The binder covered a largely helical patch on the replisome organizer from Ligilactobacillus, where leucine, isoleucine, alanine and threonine lay among serine, asparagine and charged side chains. All structures and binding outcomes described here were computational estimates, and none was measured.

Target sequence: MARKRMISREVIETDNFYSLSKDAQALYLHLNINADDDGFVDNALMTCRMLGIKIAAINELVTLGYLIKVNNGVYLIRHWLLNNNKIPNDRYKESIYKEFLDNNIIYDEESENKIYELREPEEQEQDKH

Starting sequence of the 65-residue minibinder: HPSLEERIRRIIIRFGRKGAEKYPSAREELEKAIKYLEENKLNIKELAEMAFKIYELIEDAEEAQ

The two are predicted to dock like this:
Amino acid sequence: MARKRMISREVIETDNFYSLSKDAQALYLHLNINADDDGFVDNALMTCRMLGIKIAAINELVTLGYLIKVNNGVYLIRHWLLNNNKIPNDRYKESIYKEFLDNNIIYDEESENKIYELREPEEQEQDKH
Amino acid sequence: HPSLEERIRRIIIRFGRKGAEKYPSAREELEKAIKYLEENKLNIKELAEMAFKIYELIEDAEEAQ
């Protein structure tokens, strides 16, 4: 069954996104398609290899605020909830990295600004609002 | 709160400094790039270009070991 992902114009049709290298822009599109239903990507290094793109493009995406680094080899698409429609409950597959989301990320699915944000280090006891 | 540009600039400089410390082969070019970042007010496009340059230098140095 074909898997389709969407990408928001609010994310990619911006001066900030256009300022990324062409390699980073192409990589972002591929990572968005490859992401799980919560926006995690754990094949970013393989994707770079297949595209002939340097790992520097991943680091550029992190630095410019398009990816959140989870650990070695795992990244979260910061604008995931802006890019993709809610997946129906009967098709939704919870990420194996969901604990990272619950413990480290602040987000609000109900707002128009549905962006994943890292918690400040001293906000660990505070749950998602 | 620092601007988006200033946050990006700080991140790039931090990575460049760590790279210059770790990789002698890239140190001169990394320090040149860091000095440029320290001495200039860069827009997002210029910062993205510098970020890629610095990360590429580090990656190339790591591969060469």

In the starting model, binder helix 1 placed I8 against target L64 and I11 against target T63. On binder helix 3, I44 met target N16, A48 met target S19 and L64, and F52 lay across target S21, A56, A57 and E60. Binder Y55 rested on target A56, N59, E60 and T63 and formed a hydrogen bond to T63. Further along that helix, the acidic binder residues E56, E59 and D60 gathered around target K54. Each mutant was made from, and compared with, the current lead, meaning the best design up to that point.

I11->L was predicted to impair binding severely. Binder I11 had rested against target T63, whereas the leucine mutant could not be placed reliably on the target, leaving its contacts unknown. Leucine has the same volume as isoleucine but branches further from the backbone, which suggested that shape mattered at this helix 1 position.

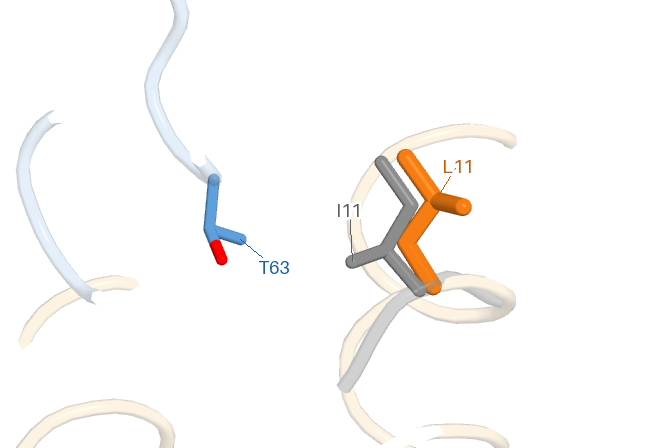
I11->L is overlaid on the earlier design's pose, with the old side chain in gray, the new one in orange and target T63 in blue. In every panel, a dashed line is a polar contact in that particular model; the text goes by what most predictions agree on, which may be fewer bonds.

For E59->V, the predicted effect was strongly negative. The binder glutamate had lain against target K54 and I55 and formed hydrogen bonds to the backbone of I55 and A56. No dependable complex emerged with valine. Its short, nonpolar side chain cannot accept hydrogen bonds, so the loss of this backbone anchor was a likely cause.

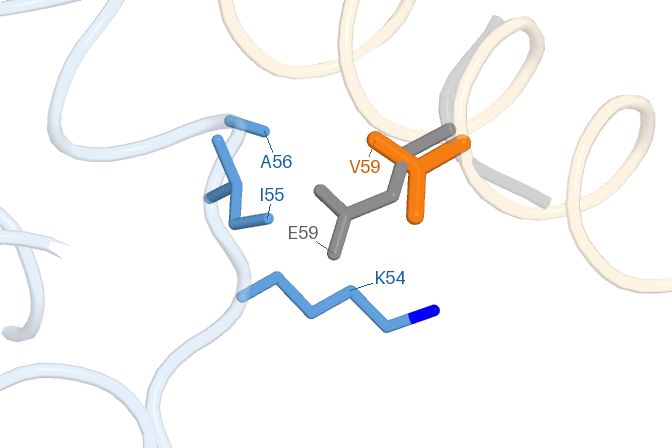
E59->V is superimposed on the earlier design's pose beside target K54, I55 and A56.

E59->N gave much lower predicted affinity, and the mutant's position on the target was uncertain. Asparagine can form hydrogen bonds, but it is neutral and shorter than glutamate. Polarity alone was apparently insufficient: engaging the backbone of target I55 and A56 probably called for the reach of glutamate, its charge, or both.

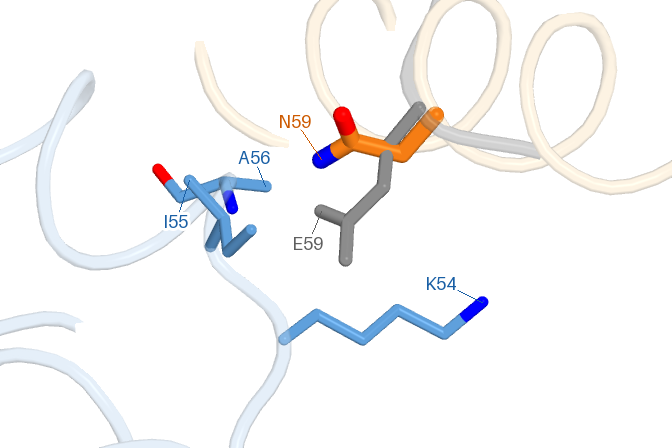
Target K54, I55 and A56 are drawn with E59->N, laid onto the earlier design's pose.

D60->E was predicted to impair binding. Binder D60 had formed a salt bridge with target K54, and the mutant model was too uncertain to show whether this survived. Because glutamate keeps the charge and adds a methylene group, the result suggested that the placement of the carboxylate mattered here.

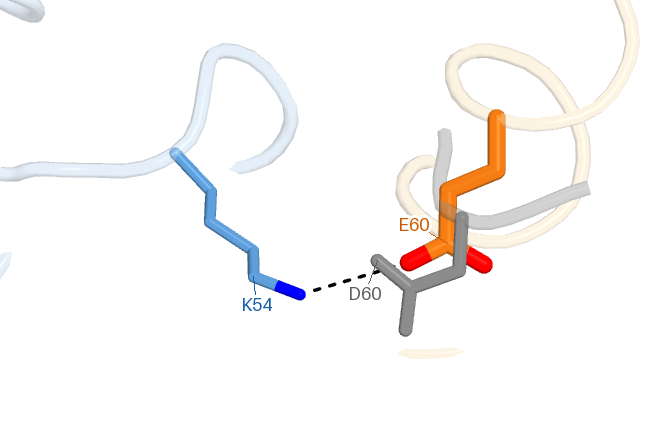
D60->E is shown next to target K54.

With A48->R, predicted affinity was far lower. The small binder alanine had fitted against target S19 and L64, and no credible binding arrangement was found with arginine. A long, charged side chain probably could not be accommodated where helix 3 approached the target so closely.

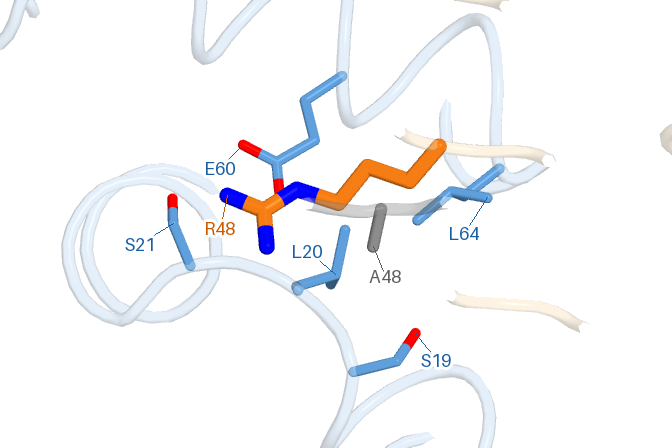
A48->R is shown among target S19, L20, S21, E60 and L64.

The predicted effect of I8->T was strongly negative. Binder I8 had made a hydrophobic contact from helix 1 to target L64, while the threonine mutant had no well-defined placement. Threonine keeps the branching of isoleucine but is smaller and carries a hydroxyl group, so it plausibly offered too little nonpolar surface to the target leucine.

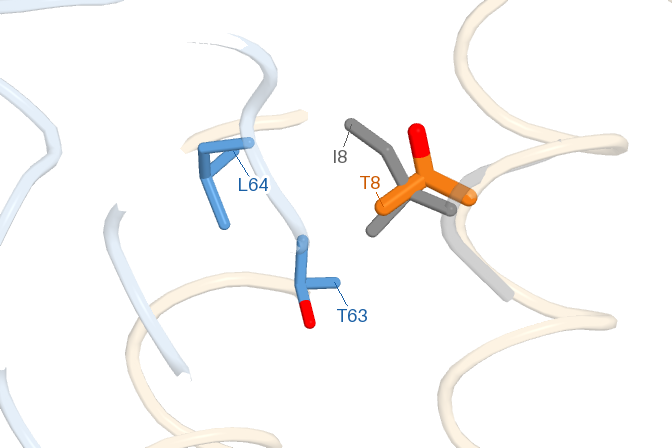
I8->T is overlaid on the earlier design's pose, near target T63 and L64.

E59->L was predicted to impair binding greatly, and its contacts could not be assigned with confidence. Leucine is closer to glutamate in size than valine is, yet its side chain cannot reproduce the hydrogen bonds to the backbone of target I55 and A56. Taken together, the valine, asparagine and leucine mutants pointed to a need for a carboxylate on a sufficiently long side chain at binder position 59.

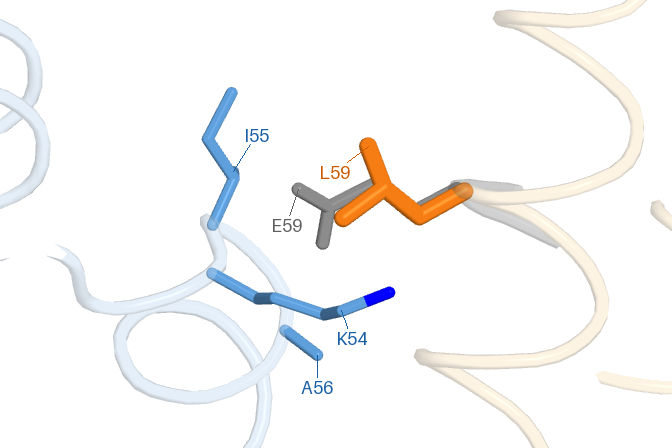
E59->L is laid onto the earlier design's pose, with target K54, I55 and A56.

A48->W had a large negative effect on predicted binding. The close fit of binder A48 against target S19 and L64 gave way to an unreliable model of the complex. Tryptophan and arginine differ greatly in chemistry but are both bulky, making lack of room the simplest explanation for the two results.

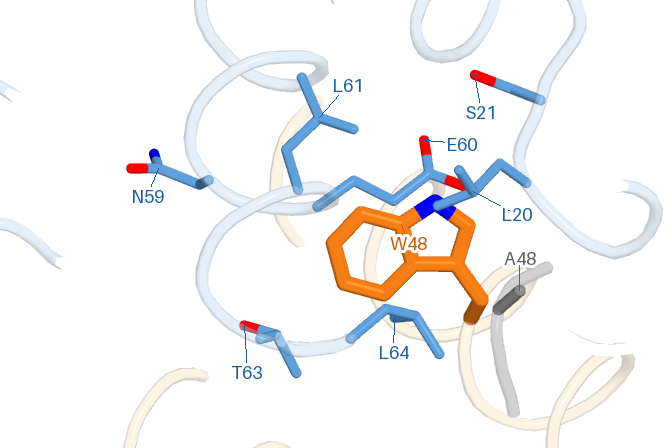
A48->W is superimposed on the earlier design's pose amid target L20, S21, N59, E60, L61, T63 and L64.

Predicted affinity was much lower for E56->D. Binder E56 had both lain against target K54 and formed a salt bridge with it, but the aspartate mutant found no convincing position on the target. Since the charge was unchanged, the shorter reach or the weaker helix preference of aspartate may have been responsible. The two acids were thus not interchangeable at either binder position 56 or 60, and the starting design remained the current lead.

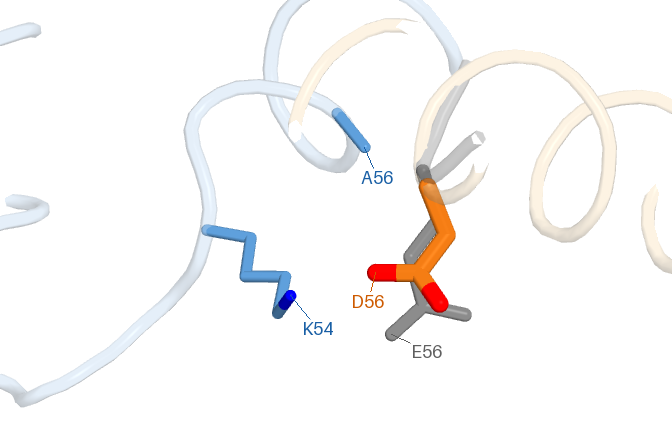
E56->D is overlaid on the earlier design's pose beside target K54 and A56.

I12->L was predicted to improve binding. On binder helix 1, I12 had only grazed target T63, whereas L12 settled against it. Moving the branch outward probably brought a methyl group within better reach of the threonine. The same exchange had been unfavorable at neighboring position 11, illustrating how much a conservative substitution depends on its site. This mutant became the current lead, and L12 was carried forward.

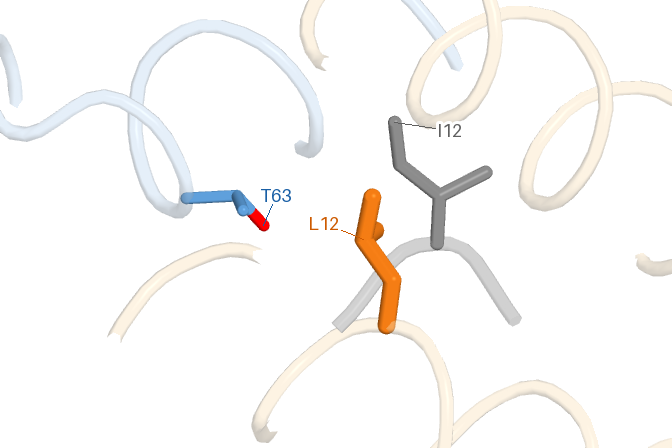
I12->L is shown with target T63.

For I44->L, the predicted effect was strongly negative. Binder I44, on helix 3, had leaned against target N16, and the leucine mutant yielded no trustworthy complex. Both side chains are hydrophobic and equal in size, so the fit against the target asparagine seemed to depend on the particular shape of isoleucine.

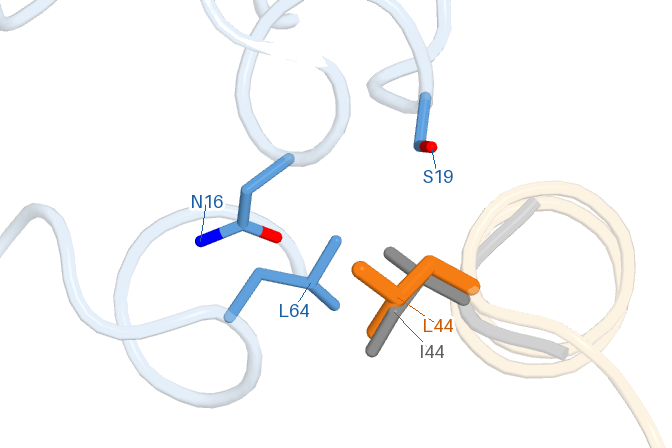
I44->L is drawn alongside target N16, S19 and L64.

D60->A was predicted to impair binding severely. Alanine removed the binder carboxylate that had paired with target K54, and the mutant's binding mode was unresolved. The penalty was larger than for glutamate at this position, although the two were compared with different leads. This pattern was consistent with a need for negative charge, best presented by aspartate.

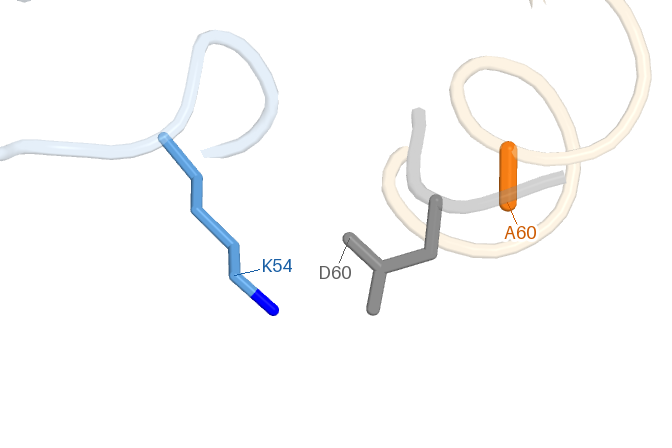
Target K54 is drawn next to D60->A.

K45->Q gave lower predicted affinity. On binder helix 3, both the original lysine and the new glutamine lay against target S19, so the contacts did not explain the difference. Loss of the positive charge may have contributed, and the current lead kept K45.

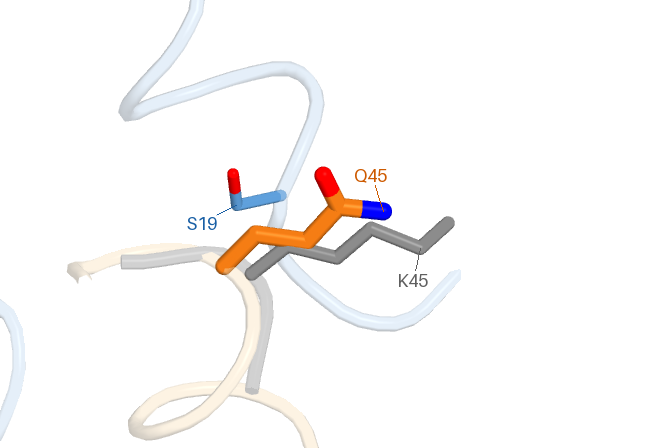
K45->Q is shown beside target S19.

F52->V gave much higher predicted affinity. The binder phenylalanine had spread over target S21, A56, A57 and E60, whereas valine only brushed S21 and E60. The gain therefore came with less contact at this position. One interpretation was that the ring had crowded a partly polar stretch of the target, and that a smaller side chain let the rest of the binder seat more comfortably. V52 joined L12 in the current lead.

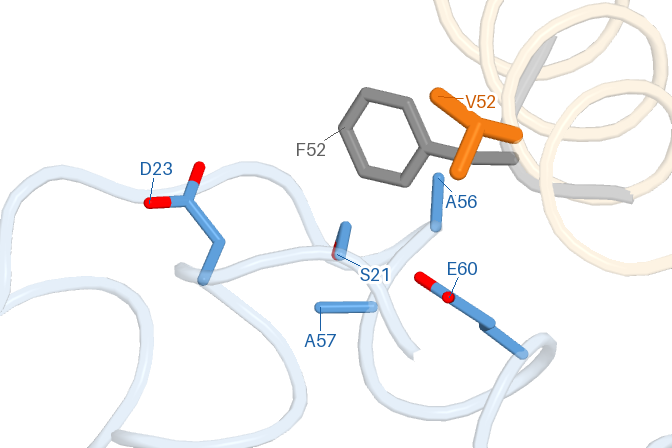
F52->V is shown among target S21, D23, A56, A57 and E60.

The predicted effect of F15->E was positive. Neither side chain at this position on binder helix 1 made persistent contact with the target, so direct contacts offered no explanation. Exchanging an aromatic ring for a charged, helix-compatible residue might have acted through the binder's own fold or overall charge. E15 was carried forward in the current lead with L12 and V52.

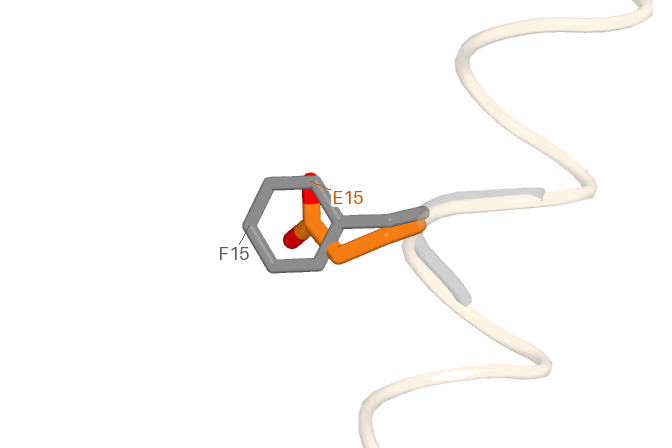
F15->E is shown alone, with no target residue near enough to be drawn.

A51->T was predicted to impair binding. Binder A51, on helix 3, had made only glancing contact with target E60 and L64, while threonine pressed against target E60 and T63. Elsewhere, binder Y55 lost its contact with target E60, and binder I8 lost the contact with target T63 that it made in the current lead. The larger side chain appeared to gain its own contacts at the expense of more useful ones nearby.

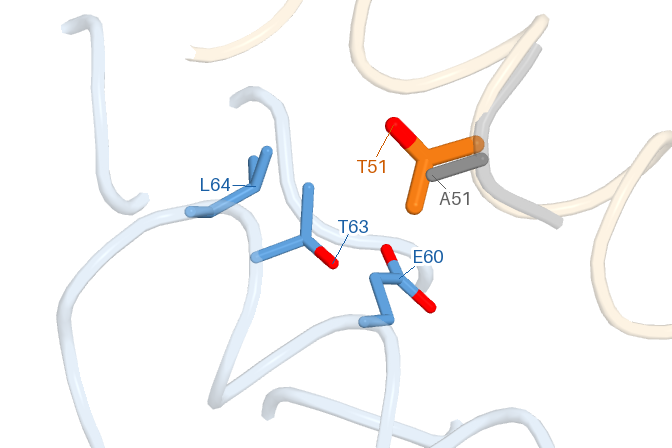
A51->T is drawn with target E60, T63 and L64.

V52->F, which restored the starting residue, had a strongly negative predicted effect. In place of the light touch of valine on target S21 and E60, the ring lay against target A56, and binder I8 lost its contact with target T63. A substitution on helix 3 thus altered a contact on helix 1, supporting the inference that bulk here shifted how the binder sat. Valine was strongly preferred in both directions of the exchange.

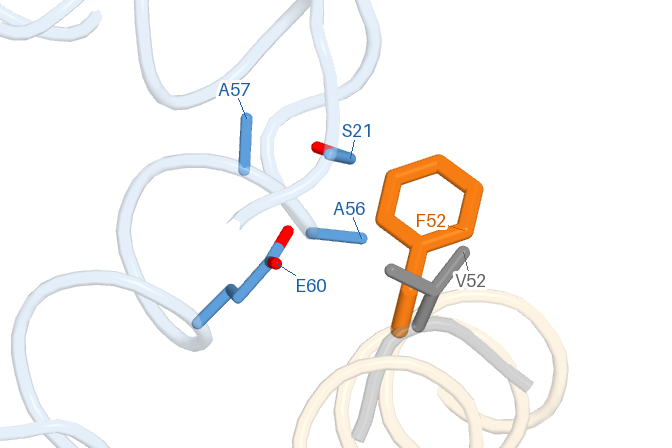
V52->F is shown near target S21, A56, A57 and E60.

With I8->L, predicted affinity was far lower. Both isoleucine and leucine at this binder position contacted target T63 and L64, so no change of partners accounted for the loss. Together with the threonine mutant, this suggested that the site needed both the nonpolar surface and the specific shape of isoleucine.

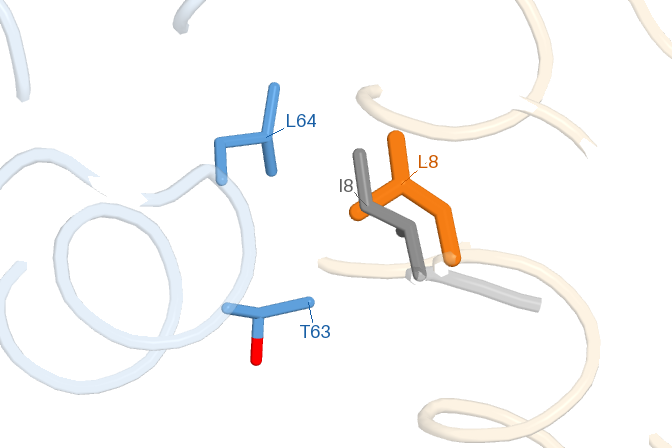
I8->L is shown beside target T63 and L64.

The best design overall carried I12->L + F15->E + F52->V. Its predicted affinity was much higher than that of the starting design, and its interface was modelled with confidence.

Final sequence: HPSLEERIRRILIREGRKGAEKYPSAREELEKAIKYLEENKLNIKELAEMAVKIYELIEDAEEAQ

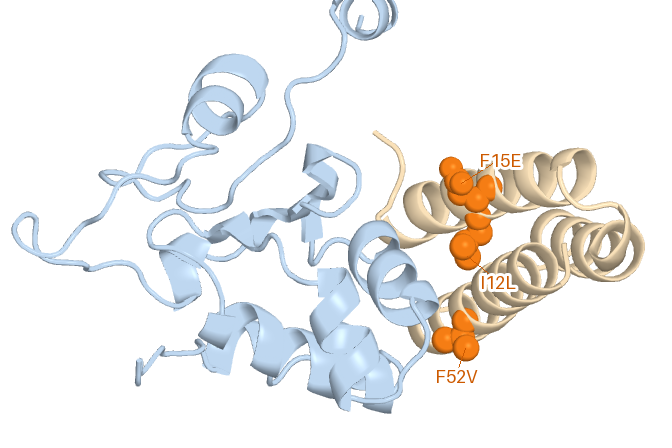
The whole final complex is shown with the target in pale blue, the binder in pale orange and the side chains of I12->L + F15->E + F52->V as orange spheres.

Overall, the predictions favored a binder that covered target T63 and L64 with precisely shaped aliphatic side chains from helix 1: isoleucine at positions 8 and 11 and leucine at position 12. On helix 3, they favored isoleucine at position 44 against target N16, and lysine over glutamine at position 45 beside target S19. Binder Y55 retained its contacts with target A56, N59, E60 and T63, including the hydrogen bond to T63, although no substitution tested its importance. Around target K54, the preferred binder residues were acids of specific length: E56 against the lysine, D60 for the salt bridge, and E59 for hydrogen bonds to the backbone of target I55 and A56. Away from the direct contacts, glutamate was preferred to phenylalanine at binder position 15.

Between these anchors, the predictions favored small binder side chains, with alanine at positions 48 and 51 and valine at position 52. They argued against adding bulk in this central stretch, even where it created contacts, against neutralizing or resizing the acids near target K54, and against treating isoleucine and leucine as equivalent.